# Recognising a helix and a strand of TonB with a nanobody

A site built from a helix and a neighbouring strand poses a mixed chemical problem. Nonpolar side chains must be covered by partners of suitable shape, while nearby polar groups need hydrogen bonds to replace the water they lose. Here the site belonged to the energy transducer TonB from Hymenobacter, and the binder was a nanobody. All structures were generated by modelling, and all binding effects were predicted from them rather than measured.

Target sequence: MRPHFTGGDAALISYMTKNMHYPDGARQLKVTGKVYIRFILSAAGRITDASVVRGPGGGLNEEALRLVWLMPPWQPGYQRGQAVRVVCTMPIEFQL

Starting nanobody: EVQLVESGGGLVQAGGSLGLSCSASGLDLRLLTNGWYRQAPGKQREFVARITRRGSTNYADTVKGRFTISRDNAKNTVYLQMNSLKPEDTAVYYCSSNFMGFLEYWGQGTLVTVSS

Predicted structure:
Amino acid sequence: MRPHFTGGDAALISYMTKNMHYPDGARQLKVTGKVYIRFILSAAGRITDASVVRGPGGGLNEEALRLVWLMPPWQPGYQRGQAVRVVCTMPIEFQL
Amino acid sequence: EVQLVESGGGLVQAGGSLGLSCSASGLDLRLLTNGWYRQAPGKQREFVARITRRGSTNYADTVKGRFTISRDNAKNTVYLQMNSLKPEDTAVYYCSSNFMGFLEYWGQGTLVTVSS
Repeated sequence: MRPHFTGGDAALISYMTKNMHYPDGARQLKVTGKVYIRFILSAAGRITDASVVRGPGGGLNEEALRLVWLMPPWQPGYQRGQAVRVVCTMPIEFQL
Repeated sequence: EVQLVESGGGLVQAGGSLGLSCSASGLDLRLLTNGWYRQAPGKQREFVARITRRGSTNYADTVKGRFTISRDNAKNTVYLQMNSLKPEDTAVYYCSSNFMGFLEYWGQGTLVTVSS
């Protein structure tokens, strides 16, 4: 069973909408694109590691990383009925 | 639950016009990028049109100037107006919605057949 954001997609949309801050420098220079974040969810559903795989820079990489680190605990992944550690990759797209 | 439901497909003669609708429930289309894709028999699904949260639009070269994507936020509905239709436009048309690249939703599709 794959991990999922507590509260489902609606909660994830709400979290991102409320917490995303388009960096002023990136906005002024019109930097857009996808930041790919790799993170680890523990068996408790907590983010224990997060890093940028790639992104357009300009402050967007840092904002995407901040958004992931501030997430509340997820519902963890399960294998054979036991919660397990899962490596996830999430694209986070910034558009103006 | 999130649902995207396409309507408006059918049979139309070449040179004709057809309007497609995509109604959404369970999510607010204002928060998402919305799009239309199509899949002809034996071909891969291909991009047709996209409208961003801010209303910026983008089109596949093959439909540019003939198709128009729009959104009615009050009705939570995305539209595709298709003019000057060609037999090559025959396909199943799918509505999609995407939130920031990591949440993606699809409708079941509506068939458009353009006869010569």

Residues were numbered sequentially along each chain, not by an antibody scheme. Each variant was made from and compared with the reference, the best design up to that point.

## CDR3 and the target helix

The first variant changed F to L at position 102, in the binder's CDR3, and predicted affinity increased. F102 had lain against target L12 and M16 on the helix and M90, P91 and I92 on the strand. Leucine kept L12, M16 and M90 but lost P91 and I92. Lost contacts do not explain a gain, though the smaller side chain may have fitted more easily between helix and strand. This variant became the reference.

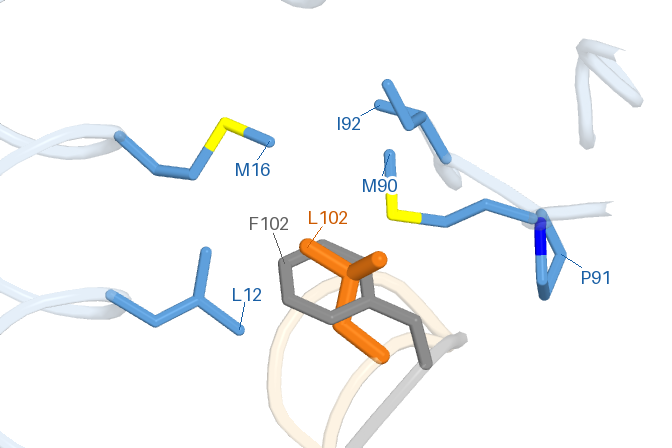
F to L at position 102 beside target L12, M16, M90, P91 and I92, with the old side chain gray, the new one orange and the target's residues blue. Dashes in these pictures mark polar contacts in a single prediction; some don't hold up in repeat predictions, and the text doesn't count them.

Y to A at position 105, also in CDR3, was set against the reference, and its modelled binding was far inferior. The tyrosine had hydrogen-bonded to target D9, whereas alanine made no lasting contact. New contacts from binder T33 to target Q95 and binder T52 to target L96 did not compensate, which suggested that the bond to the carboxylate mattered. Y105 was kept.

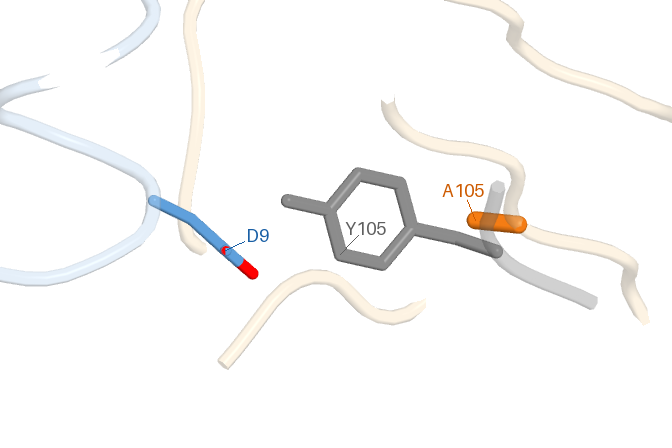
Y to A at position 105, with target D9.

Together, T to L at position 33, G to L at position 101 and L to F at position 103 produced much looser predicted binding. In the reference, T33 of CDR1 hydrogen-bonded to target Q95, while in CDR3, G101 grazed target P91 and E93 and L103 covered target D9, L12 and I13. The variant could not be placed reliably on the target. A lost hydroxyl or added bulk could have been responsible, and all three substitutions were dropped.

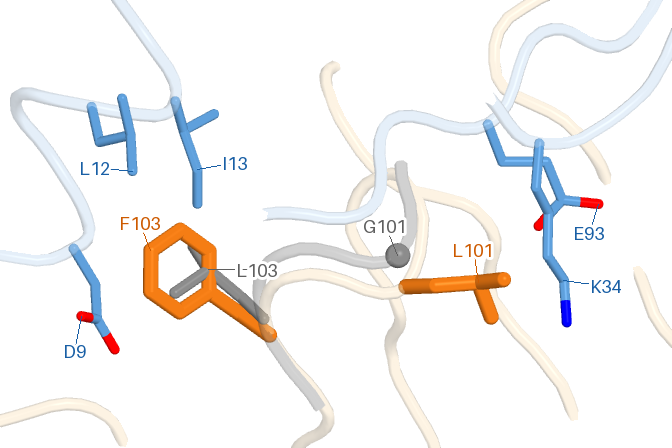
L to F at position 103 and G to L at position 101, near target D9, L12, I13, K34 and E93.

## The strand edge around E93

For T to N at position 33, the predicted verdict was worse. Asparagine kept the hydrogen bond to target Q95 and added one to target E93. Elsewhere, binder L27 reached target I13, and binder L102 gained target P91 but lost M16. The new bond may have come at the cost of packing against the helix, and threonine stayed.

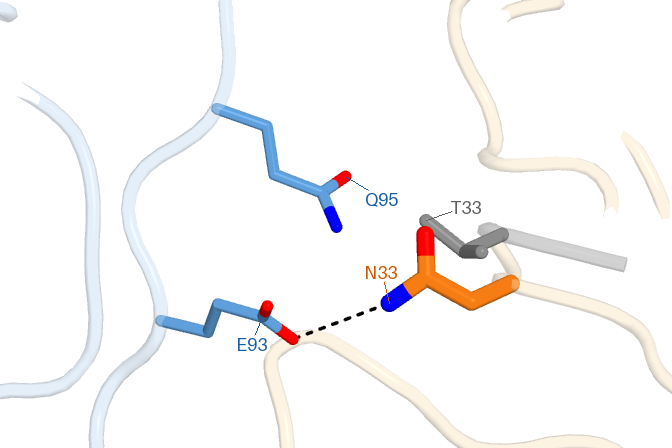
T to N at position 33, with target E93 and Q95.

With M to W at position 100 in CDR3, the computed grip was far looser than before. Methionine had rested on target M16, its backbone hydrogen-bonded to that of target E93. Tryptophan preserved both interactions and also reached target M20 and F94. The contacts did not account for the loss, although the fused rings may have been too large to sit comfortably. The reference stood.

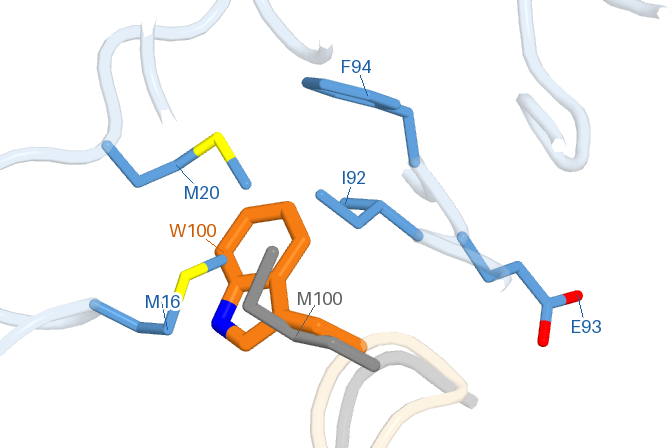
M to W at position 100, among target M16, M20, I92, E93 and F94.

The next variant combined S to D at position 56, G to R at position 101 and L to G at position 103, and predicted affinity fell sharply. S56 in CDR2 had only brushed target L96. The substitutions added charges there and beside the strand, and removed the leucine covering target L12 and I13. No dependable complex emerged, so the causes could not be separated, and none of the changes was kept.

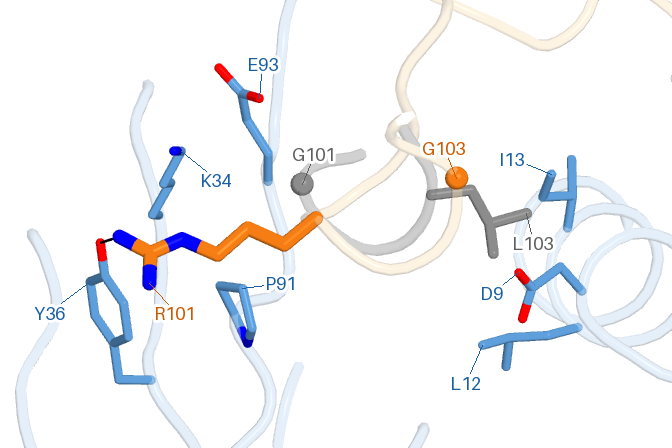
G to R at position 101 and L to G at position 103, near target D9, L12, I13, K34, Y36, P91 and E93.

## The helix face at L12, I13 and M16

F to Y at position 99, in CDR3, proved inferior to the reference in predicted binding. Both rings lay against target I13 and M16, and tyrosine added hydrogen bonds to target T17 and the backbone of I13. A hydroxyl must shed water to enter an interface, and these bonds perhaps failed to repay that cost. Phenylalanine remained.

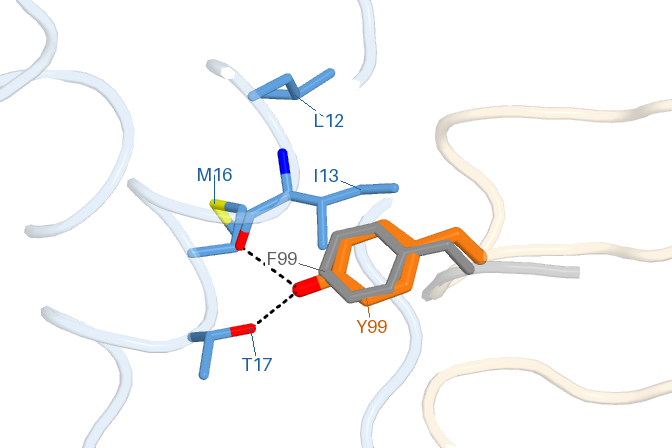
F to Y at position 99, beside target L12, I13, M16 and T17.

T to S at position 52, F to W at position 99 and L to H at position 103 jointly gave much looser computed binding. T52 in CDR2 had lightly touched target Q95 and L96, while F99 and L103 both covered target I13. The binding mode became uncertain. A larger ring and a polar imidazole may have disturbed the fit to the helix, but neither was isolated, and the variant was set aside.

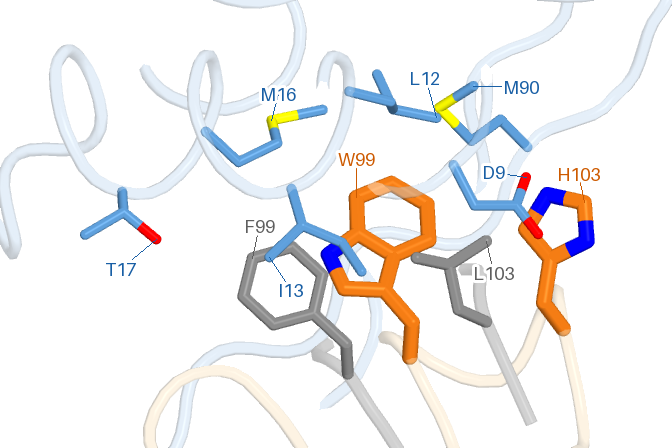
F to W at position 99 and L to H at position 103, near target D9, L12, I13, M16, T17 and M90.

For T to N at position 33, F to I at position 99 and L to Y at position 102, the prediction was far worse. The model found no convincing placement. The asparagine had already been unfavourable alone, and the other substitutions altered both side chains that flanked target M16 at positions 99 and 102, so the blame could not be apportioned. The reference was unchanged.

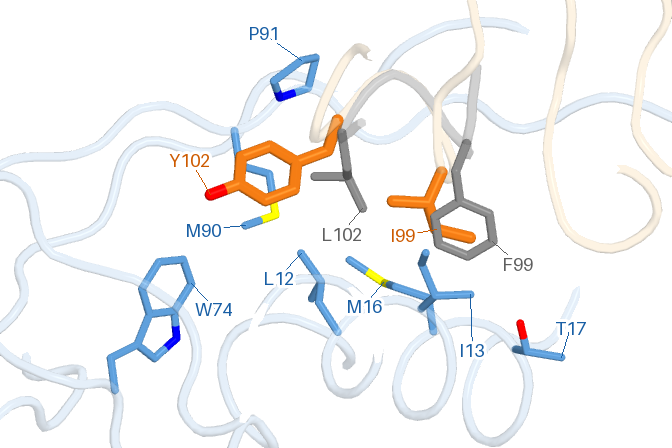
L to Y at position 102 and F to I at position 99, near target L12, I13, M16, T17, W74, M90 and P91.

With L to E at position 103 alone, the modelled grip was much looser than before, and no reliable complex formed. Glutamate would have put a negative charge against nonpolar target L12 and I13 and next to acidic D9. Desolvation and repulsion were both plausible penalties, and leucine was retained.

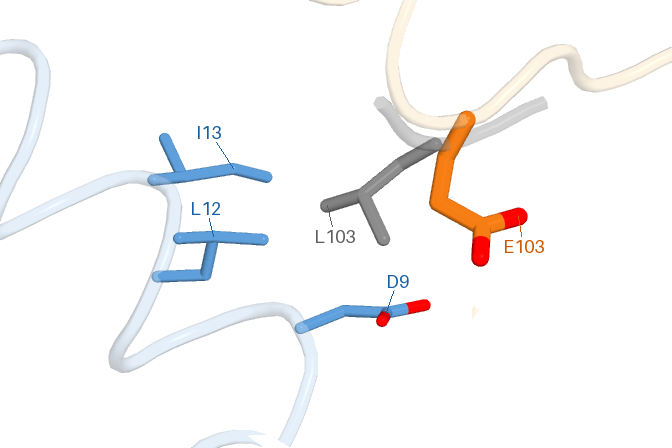
L to E at position 103, with target D9, L12 and I13.

Another variant changed L to E at position 102, and predicted affinity decreased steeply. Leucine had nestled among target L12, M16 and M90, none of which could offer a carboxylate a charged partner. That mismatch probably explained why the variant had no well-defined position on the target. It was discarded.

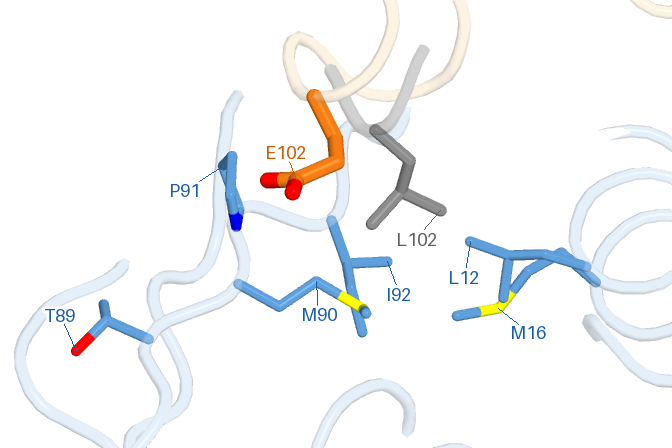
L to E at position 102, among target L12, M16, T89, M90, P91 and I92.

## CDR1 and CDR3 side by side

L to F at position 32, in CDR1, was set against the reference, and its predicted binding was superior. Leucine had made no persistent contact, whereas the ring reached target I13, probably extending the nonpolar cover of the helix. Binder T52 also gained a hydrogen bond to the backbone of target L96, while binder L102 lost touch with target L12. This variant became the reference.

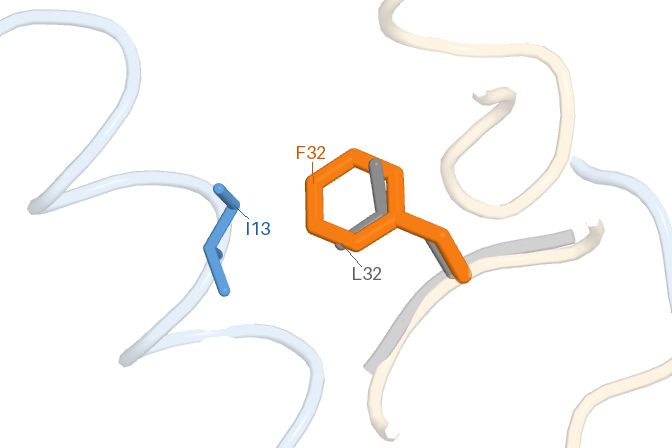
L to F at position 32, with target I13.

D to E at position 28, M to Y at position 100 and L to M at position 102 together produced tighter predicted binding. Position 28, in CDR1, stayed clear of the target. Y100 kept the contacts that methionine had in this reference: target M16, M20 and the backbone bond to E93. M102 held target M16 and M90 and added L12 and I92, perhaps because a flexible, unbranched chain adapted well to that space. No single substitution could be credited, and all three passed into the new reference.

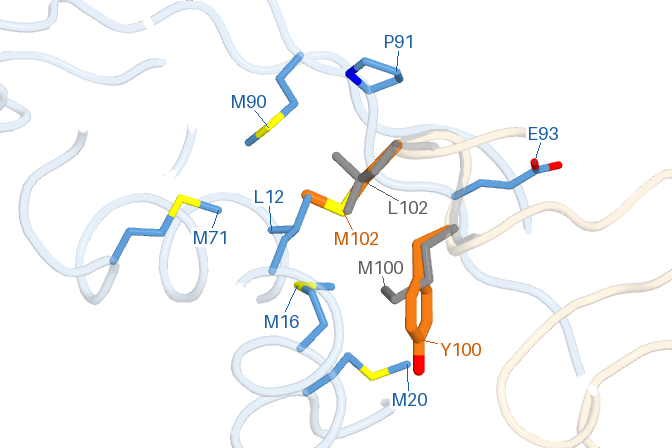
L to M at position 102 and M to Y at position 100, near target L12, M16, M20, M71, M90, P91 and E93.

For F to I at position 32, R to F at position 54 and F to D at position 99, the computed verdict was far worse. R54 in CDR2 had touched target L96 and lain near the like-charged target R27. Any relief of that repulsion came with the loss of both rings over target I13 and a new charge at the nonpolar helix face. The variant could not be positioned with confidence and was dropped.

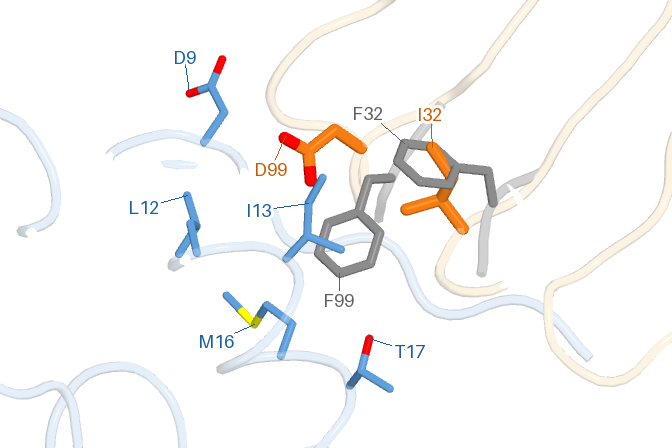
F to D at position 99 and F to I at position 32, near target D9, L12, I13, M16 and T17.

With F to I at position 99 alone, the expected grip was far looser than before. Isoleucine still touched target I13 but no longer reached M16. Nonpolar character was apparently insufficient without the span of the ring, and F99 stayed.

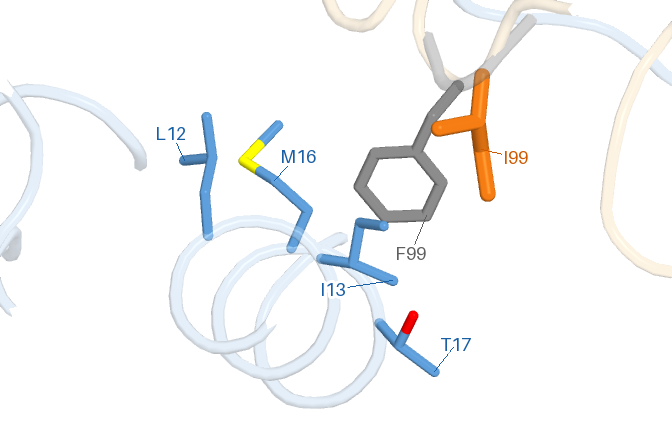
F to I at position 99, beside target L12, I13, M16 and T17.

A variant with N to Y at position 98, in CDR3, showed decreased predicted affinity. Asparagine had scarcely met target E93, whereas tyrosine lay against it and formed a hydrogen bond. These gains did not explain the decline, though partly burying the carboxylate may have been costly. Asparagine was kept.

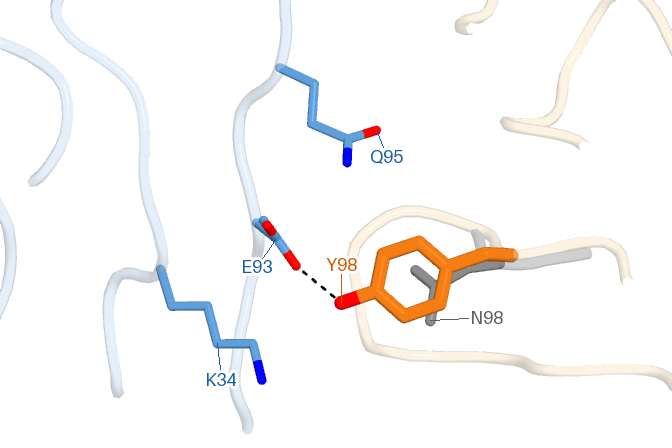
N to Y at position 98, with target K34, E93 and Q95.

## The interface as a whole

The best design carried E28, F32, Y100 and M102. Its predicted binding was far better than that of the starting nanobody, and its interface was modelled with confidence.

Final nanobody: EVQLVESGGGLVQAGGSLGLSCSASGLELRLFTNGWYRQAPGKQREFVARITRRGSTNYADTVKGRFTISRDNAKNTVYLQMNSLKPEDTAVYYCSSNFYGMLEYWGQGTLVTVSS

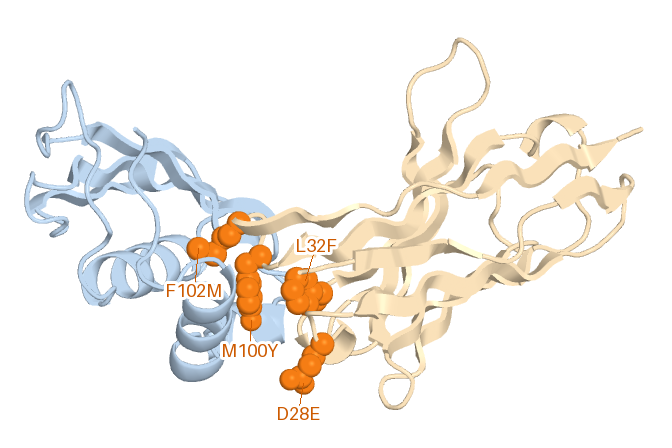
The final complex, with the target pale blue, the binder pale orange and the side chains that differ from the start as orange spheres.

The predictions favoured a nonpolar core, supplied mainly by CDR3, over target L12, I13, M16 and M90. It called for phenylalanine at binder positions 32 and 99, leucine at 103, and leucine or methionine at 102. Position 100 accommodated methionine or tyrosine, with its backbone bonded to target E93. Around this core, binder Y105 bonded to target D9, T33 to target Q95, and T52 and S56 to the backbone of target L96. Of these, the substitutions spoke most strongly for keeping Y105.

The predictions disfavoured acidic residues at 102 and 103, tryptophan at 100 and the shorter isoleucine at 99. Replacing G101 was never tested alone, but both combinations that did so fared badly. Extra hydrogen bonds from N33, Y98 or Y99 each came with weaker predicted binding, so the modelled site rewarded well-fitted nonpolar cover more than additional polar contacts.